Scientist: The surface this nanobody covers on the phosphocarrier protein HPr, from a Gammaproteobacteria bacterium, is mostly helical, with a little strand and loop.

The target is MSEPMVIRHCCKIVNNHGLHTRSAAAIVELAKRFQCSIVLSSDKGESDATDMLRLMLLEASIDKEICIEASGEGAKEAVIAMTELIETGFGE

The starting binder is QVQLQESGGGLVQPGGSLRLSCAASGRTSNFRAMSWFRQAPGKEREFVAVATSIIGSTFYADSVQGRFTVSRDDAKNTVYLQMNSLKPEDTAVYYCAIETLPRFPFDVDYWGQGTQVTVSS

Modelled complex:
Amino acid sequence: MSEPMVIRHCCKIVNNHGLHTRSAAAIVELAKRFQCSIVLSSDKGESDATDMLRLMLLEASIDKEICIEASGEGAKEAVIAMTELIETGFGE
Amino acid sequence: QVQLQESGGGLVQPGGSLRLSCAASGRTSNFRAMSWFRQAPGKEREFVAVATSIIGSTFYADSVQGRFTVSRDDAKNTVYLQMNSLKPEDTAVYYCAIETLPRFPFDVDYWGQGTQVTVSS
Repeated sequence: MSEPMVIRHCCKIVNNHGLHTRSAAAIVELAKRFQCSIVLSSDKGESDATDMLRLMLLEASIDKEICIEASGEGAKEAVIAMTELIETGFGE
Repeated sequence: QVQLQESGGGLVQPGGSLRLSCAASGRTSNFRAMSWFRQAPGKEREFVAVATSIIGSTFYADSVQGRFTVSRDDAKNTVYLQMNSLKPEDTAVYYCAIETLPRFPFDVDYWGQGTQVTVSS
């Protein structure tokens, strides 16, 4: 039996340009592949992973911590995917 | 083209340990996730563990959490899987993988040939 739970993982930005238009778009495209709720946060606030404008307001530059929270079906897979995207530098 | 070569499989008694290695040859990137999958007879290939980067995060399937450890050696372009407290249920062919650029987890660009792990008395 599955139980509802929130999966949370924090990691650091590794690419020089950080979270910007192209990397935020990559987050949005990845989030669309999951049916669970995904929220990213930084010391500047939080954003749903599908909200491109609010993602850019997180102002995440290299070495800044970004935390990922997901809940619902597939939440563990979503956290893994977002962590992989961030820690591989958004394909940059 | 990248080629992956697994080694370290074999026969071990329940409760024993094995260390799998997977060396990548060809052009690779330290920024690509490297992972382990396994396939038991008659079952679908399933995720075991991933190292997202050399200094990044590691994640494990629930069935192996606390017993298996994935690690990477950047100088040798090699990923390892330390398997402790092995159970008969761990019997499978173990595959090393390099994942695609992060568009979806467990999308694999390159698979290794596989190494057999058998846990039996």

What meets what?

Colleague: Numbering each chain sequentially, without an antibody scheme, the target offers hydrophobic Val79, Ile80 and Ala81, acidic Glu77, Glu84 and Glu87, and nearby His9, Arg33 and Lys76. The binder covers this mainly with CDR2 and CDR3. All structures and binding changes here are computed, with no measurement to confirm them.

Scientist: Suppose p.Val50Arg, p.Thr52Gln, p.Pro102Tyr and p.Arg103Ile enter the binder. What happens?

Colleague: Binding is predicted to weaken greatly, so the starting design remains the incumbent, our best so far. There, Thr52 hydrogen-bonds to target Glu87, Pro102 rests against target Glu84, Leu85 and Thr88, Val50 grazes target Ile80, and Arg103 has a backbone hydrogen bond with target Arg33. The mutant has no reliable pose. Its larger side chains may crowd the interface, but none can be blamed individually.

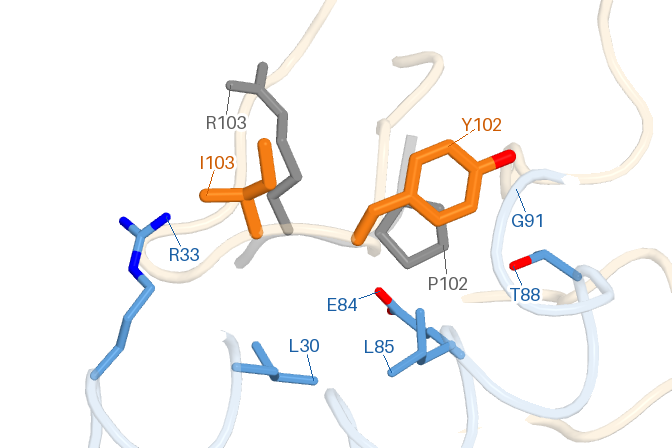
Mutations p.Pro102Tyr and p.Arg103Ile are overlaid on the earlier pose, old side chains gray and new ones orange, with target Arg33, Glu84, Leu85 and Thr88 in blue. The close-ups each come from a single predicted structure, whose polar contacts are dashed; the discussion ignores those that don't recur across predictions.

Scientist: Is p.Ile55Gly neutral?

Colleague: No, it's predicted to help, and it carries forward. Neither residue at this CDR2 position holds a lasting target contact, so contacts don't explain the gain. Glycine may let the loop turn more easily.

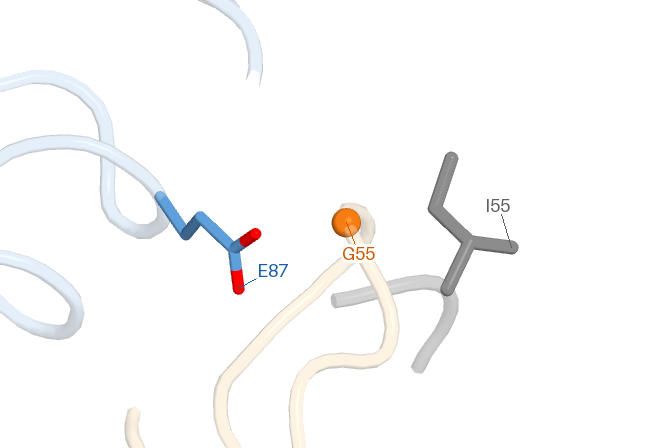
Mutation p.Ile55Gly appears near target Glu87, with the old binder overlaid on the new pose.

Scientist: Following p.Phe59Leu, p.Phe104Glu and p.Phe106Gly, how does the mutant compare with the incumbent?

Colleague: It's expected to bind far worse and cannot be placed reliably. In the incumbent, CDR2's Phe59 lies against target His9, Val79, Ile80 and Thr83, while in CDR3 Phe106 meets target Glu77 and Phe104 brushes target Arg33. Removing these rings probably sacrifices considerable packing.

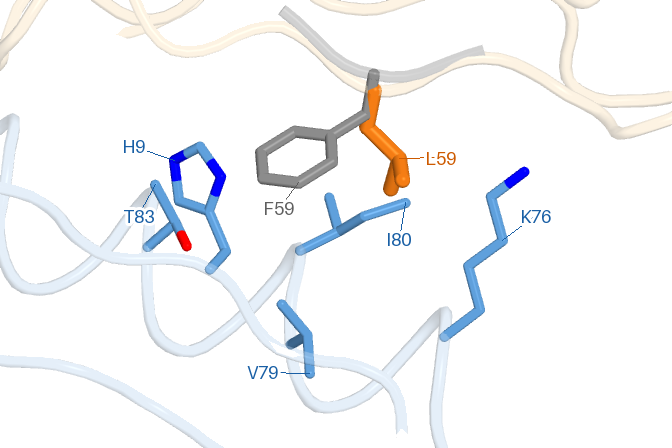
Mutation p.Phe59Leu is overlaid on the earlier pose beside target His9, Val79, Ile80 and Thr83.

Scientist: What would p.Gly55Arg, p.Phe59Trp and p.Phe104Tyr do?

Colleague: They would likely weaken binding sharply, and no dependable pose emerges. Gly55 has no stable contact and Phe104 only skims target Arg33, so I suspect Phe59, whose site may be too snug for tryptophan. The mutations aren't separated, though.

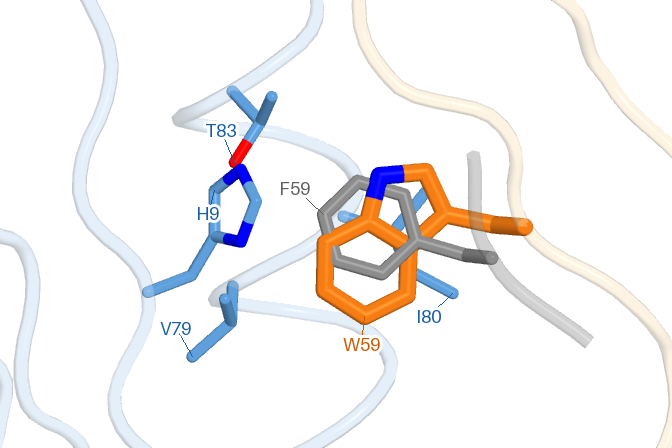
Mutation p.Phe59Trp is shown with target His9, Val79, Ile80 and Thr83.

Scientist: Are p.Arg32His, p.Ile54Val and p.Phe106Ser neutral together?

Colleague: No, they're predicted to be very detrimental. His32 in CDR1 sits more firmly against target Thr88 than arginine does, and binder position 54 stays out of contact. Ser106, however, loses phenylalanine's packing against target Glu77, plausibly the main cost.

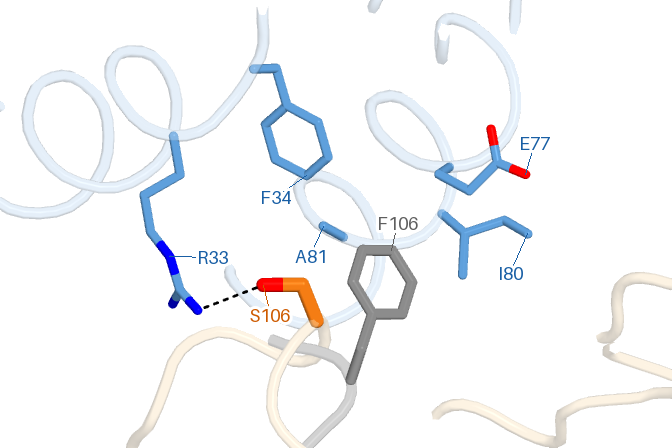
Mutation p.Phe106Ser is shown with target Glu77, Ile80 and Ala81.

Scientist: After p.Ala33Leu and p.Arg103Ala, how does the binder compare?

Colleague: It's predicted to bind better and becomes the incumbent. In CDR1, the longer Leu33 reaches target Ile80 as well as Glu84. Ala103 settles against target Arg33, perhaps because a competing positive charge is gone. Binder Arg32 also gains a salt bridge to target Glu84 and a hydrogen bond to Thr88, and binder Glu99 no longer sits near that glutamate, though CDR2 gives up some contact. Neither mutation earns sole credit.

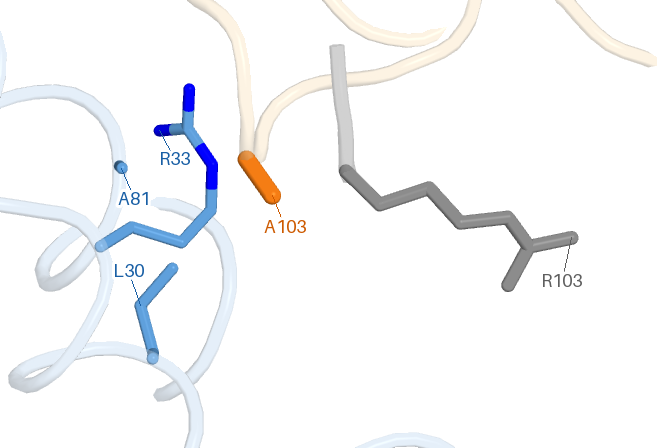
Mutation p.Arg103Ala appears near target Leu30, Arg33 and Ala81, with the old binder overlaid on the new pose.

Scientist: Suppose we introduce p.Ser53Lys and p.Phe106Tyr?

Colleague: Predicted binding falls steeply, with no trustworthy pose. The incumbent's Ser53 hydrogen-bonds to target Glu84, and its Phe106 presses against target Glu77 and Ile80. Lysine may be too long despite its complementary charge, and tyrosine's hydroxyl may not fit.

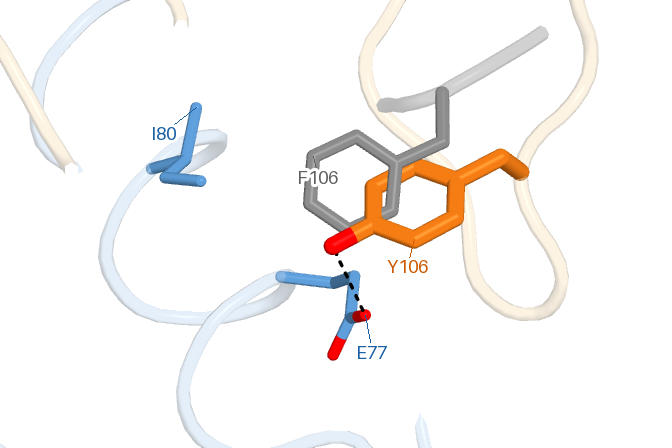
Mutation p.Phe106Tyr is shown with target Glu77 and Ile80.

Scientist: Is combining p.Ser29Phe, p.Leu101Asn and p.Phe104Arg neutral?

Colleague: No, it's computed to be detrimental. Binder positions 29 and 101 have no lasting contact before or after. Arg104 replaces ring packing against target Arg33 with a nearby like charge, and binder Arg32 loses its bonds to target Glu84 and Thr88. Either change might contribute.

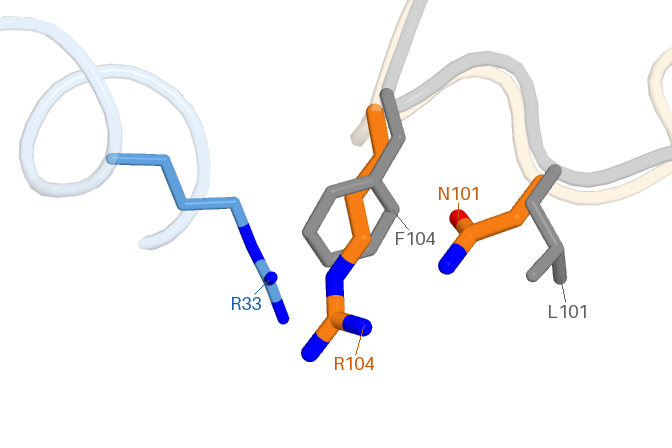
Mutations p.Phe104Arg and p.Leu101Asn are shown with target Arg33.

Scientist: Following p.Phe31Lys, p.Glu99Pro, p.Leu101Asn and p.Phe104Arg, where does the mutant stand?

Colleague: It's predicted to bind better, and all four carry forward. Asn101 and Arg104 lightly touch target Arg33, binder Ile54 gains packing against target Glu87, and Phe106 gains a backbone hydrogen bond with target Glu77. Arg104 and the lost Arg32 bonds recur here, so neither is enough to spoil a design. The difference lies in adding Lys31 and Pro99 or keeping Ser29, none in steady contact. Proline may shape CDR3, and a more positive binder may suit this acidic helix.

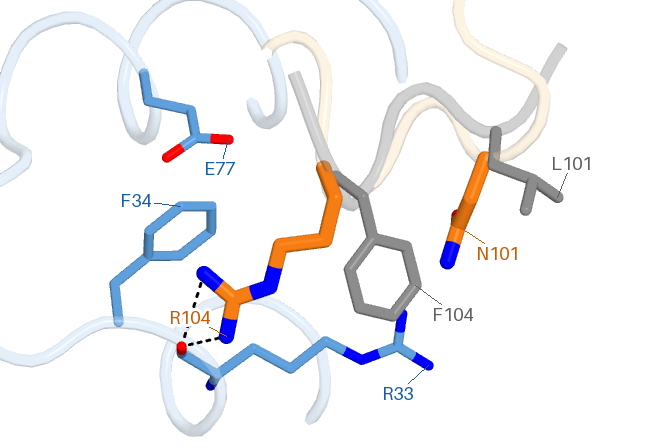
Mutations p.Phe104Arg and p.Leu101Asn are shown with target Arg33, Phe34 and Glu77.

Scientist: What would happen with p.Ser53Asn and p.Arg104Val?

Colleague: Binding is expected to weaken. Asn53 keeps the backbone hydrogen bond with target Glu84 but loses serine's additional one, suggesting that the short hydroxyl fits better. Val104, like arginine, makes only glancing contact, and binder Ile54 slips off target Glu87.

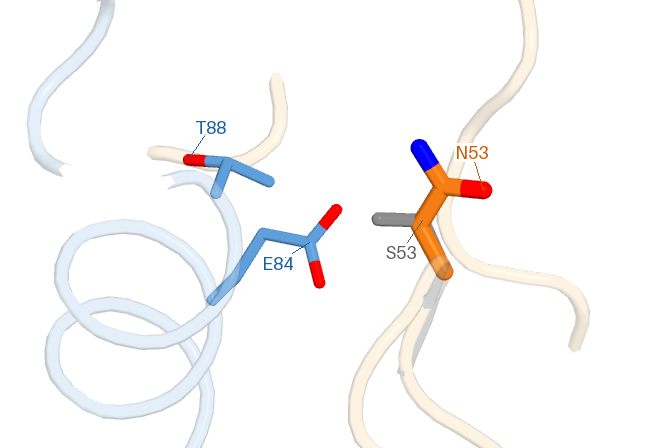
Mutation p.Ser53Asn is shown with target Glu84 and Thr88.

Scientist: Do p.Thr52Glu and p.Phe59Tyr leave binding unchanged?

Colleague: No, they're predicted to harm it badly, leaving the pose uncertain. Glu52 would replace a hydrogen-bond donor to target Glu87 with a repelling charge. Tyr59 would bring a hydroxyl to the largely nonpolar patch around target Val79 and Ile80. Either could be responsible.

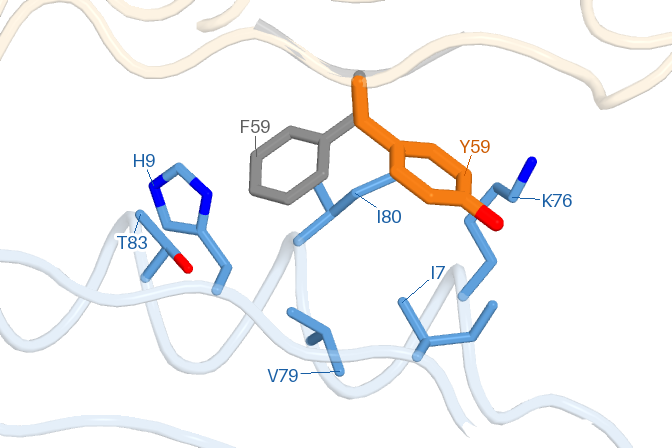
Mutation p.Phe59Tyr is overlaid on the earlier pose beside target His9, Val79, Ile80 and Thr83.

Scientist: With p.Gly55His, p.Phe59Leu and p.Pro105Lys, how does it compare?

Colleague: Modelled binding is far worse, without a credible pose. The incumbent's Gly55 grazes target Glu87, and its Pro105 nestles against target Glu77, Ile80 and Ala81. Lysine may fit that compact site poorly, while Leu59 probably cannot cover what phenylalanine does.

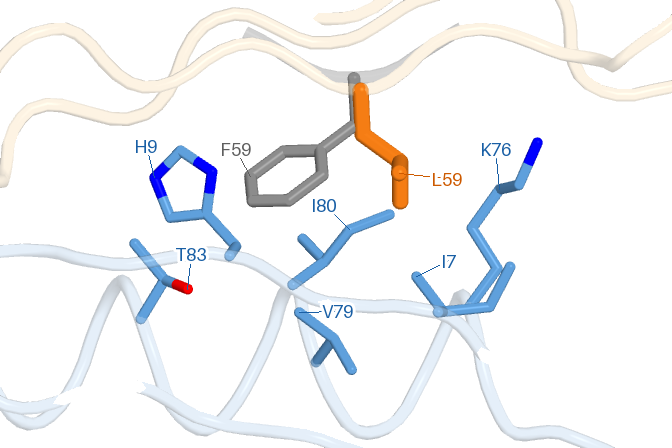
Mutation p.Phe59Leu is overlaid on the earlier pose near target Ile7, His9, Val79 and Ile80.

Scientist: Suppose p.Pro102Arg, p.Arg104Phe and p.Pro105Ile go in?

Colleague: The prediction is weaker binding. Phe104 regains packing against target Arg33, and binder position 102 stays marginal, but Ile105 lacks proline's contact with target Ala81. Binder Phe47 and Ala103 lose their packing, and Phe106 its backbone bond to target Glu77, suggesting that CDR3 sits differently.

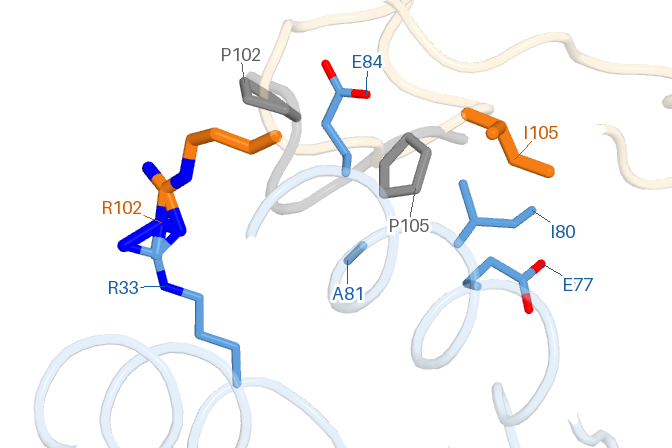
Mutations p.Pro105Ile and p.Pro102Arg are shown with target Glu77, Ile80, Ala81 and Glu84.

Scientist: Are p.Ser53His, p.Gly56Arg and p.Ser57Arg neutral?

Colleague: No, they're expected to be strongly detrimental, and no pose is convincing. In the incumbent, Ser53 hydrogen-bonds to target Glu84 and Ser57 to target His9 and Glu87, with binder Gly56 alongside. Bulky replacements probably disrupt this close fit, whatever their attraction to the acids.

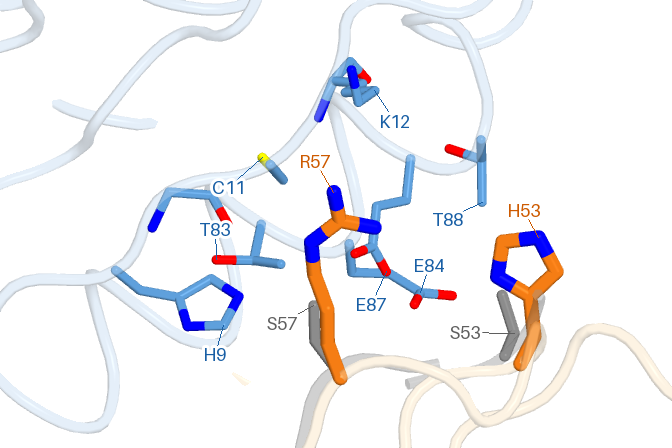
Mutations p.Ser57Arg and p.Ser53His are overlaid on the earlier pose beside target His9, Glu84 and Glu87.

Scientist: Following p.Lys31Asn, p.Ser53His, p.Asn101Glu and p.Arg104Gln, how does the mutant fare?

Colleague: It's predicted to bind worse than the incumbent, despite a new salt bridge from Glu101 to target Arg33. Asn31 and Gln104 touch the target only lightly. His53 retains just the backbone bond to target Glu84, as asparagine does. Binder Pro105 also leaves target Ala81, and Phe106 loses its bond to target Glu77. These losses may outweigh the bridge.

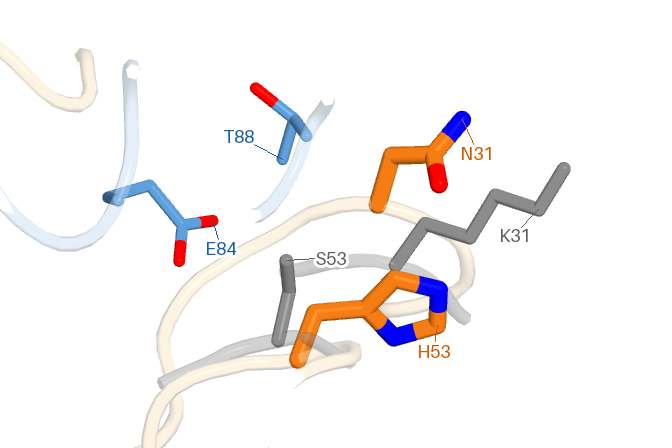
Mutations p.Ser53His and p.Lys31Asn are shown with target Glu84 and Thr88.

Scientist: What if p.Leu33Ala and p.Pro105Val are introduced?

Colleague: Computed binding weakens. Binder Ala33 scarcely reaches target Glu84, where leucine packs, and Val105 keeps target Ile80 but loses Glu77 and Ala81. The backbone bond of binder Phe106 disappears again. Both mutations appear to loosen the fit along the helix.

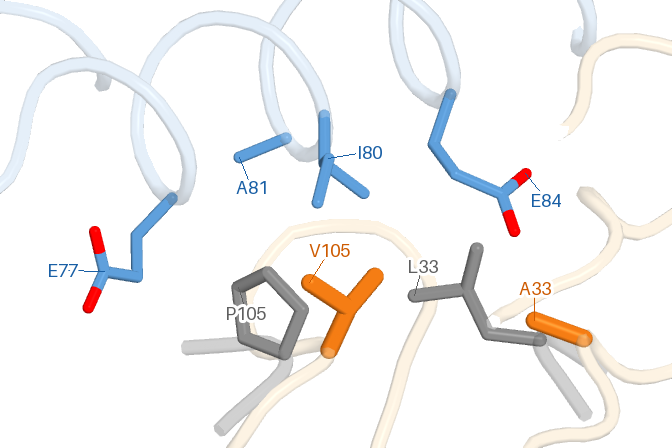
Mutations p.Pro105Val and p.Leu33Ala are shown with target Glu77, Ile80, Ala81 and Glu84.

Scientist: Is the set p.Arg32Tyr, p.Ile54Ala and p.Val108Ile neutral?

Colleague: No, it's predicted to be beneficial, and it is kept. Binder positions 32 and 108 make no persistent contact either way. Ala54 gives up isoleucine's packing against target Glu87 and Thr88, while binder Gly56 gains a backbone hydrogen bond to that glutamate. The smaller side chain may let CDR2 settle closer, though its effect isn't isolated.

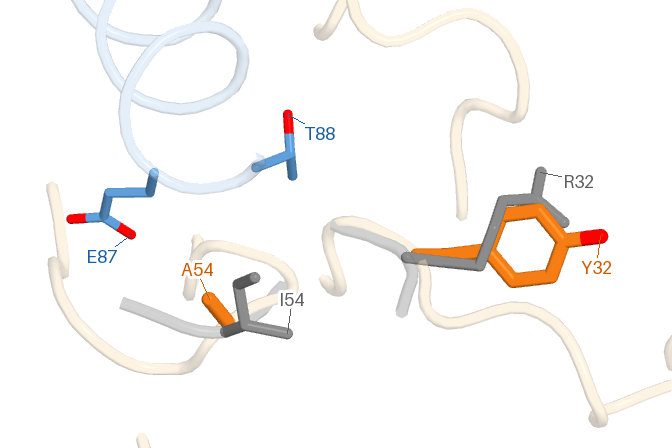
Mutations p.Ile54Ala and p.Arg32Tyr are shown with target Glu87 and Thr88.

Scientist: Which design is best overall?

Colleague: That latest mutant, predicted to bind far better than the start, with a confidently modelled interface. It carries p.Phe31Lys, p.Arg32Tyr, p.Ala33Leu, p.Ile54Ala, p.Ile55Gly, p.Glu99Pro, p.Leu101Asn, p.Arg103Ala, p.Phe104Arg and p.Val108Ile.

Its sequence is QVQLQESGGGLVQPGGSLRLSCAASGRTSNKYLMSWFRQAPGKEREFVAVATSAGGSTFYADSVQGRFTVSRDDAKNTVYLQMNSLKPEDTAVYYCAIPTNPARPFDIDYWGQGTQVTVSS

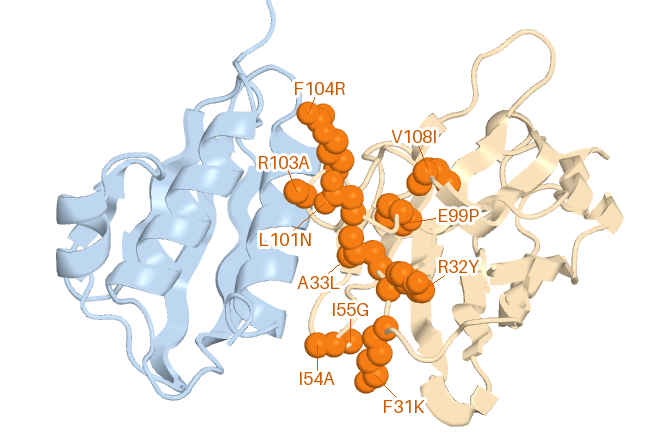
The final complex shows the target in pale blue and the binder in pale orange, with side chains that differ from the start as orange spheres.

Scientist: So what does this target want from a binder?

Colleague: The predictions favor a compact CDR2 with short hydroxyl side chains: Thr52 for target Glu87, Ser53 for target Glu84, and Ser57 for target His9 and Glu87, with alanine or glycine at binder positions 54 to 56. They favor Phe59, Pro105 and Phe106 packed around target Ile80, leucine at binder position 33, and a small Ala103 against target Arg33. Framework Phe47, Tyr60 and Asp62 hold target Lys76, though no mutant tests them.

They disfavor bulky or charged replacements for those CDR2 hydroxyls, and replacing binder Phe59, Pro105 or Phe106, even with another aromatic in place of phenylalanine. Because those mutations come in combinations, each preference is an inference, but close fit appears to matter more here than simply adding opposite charge.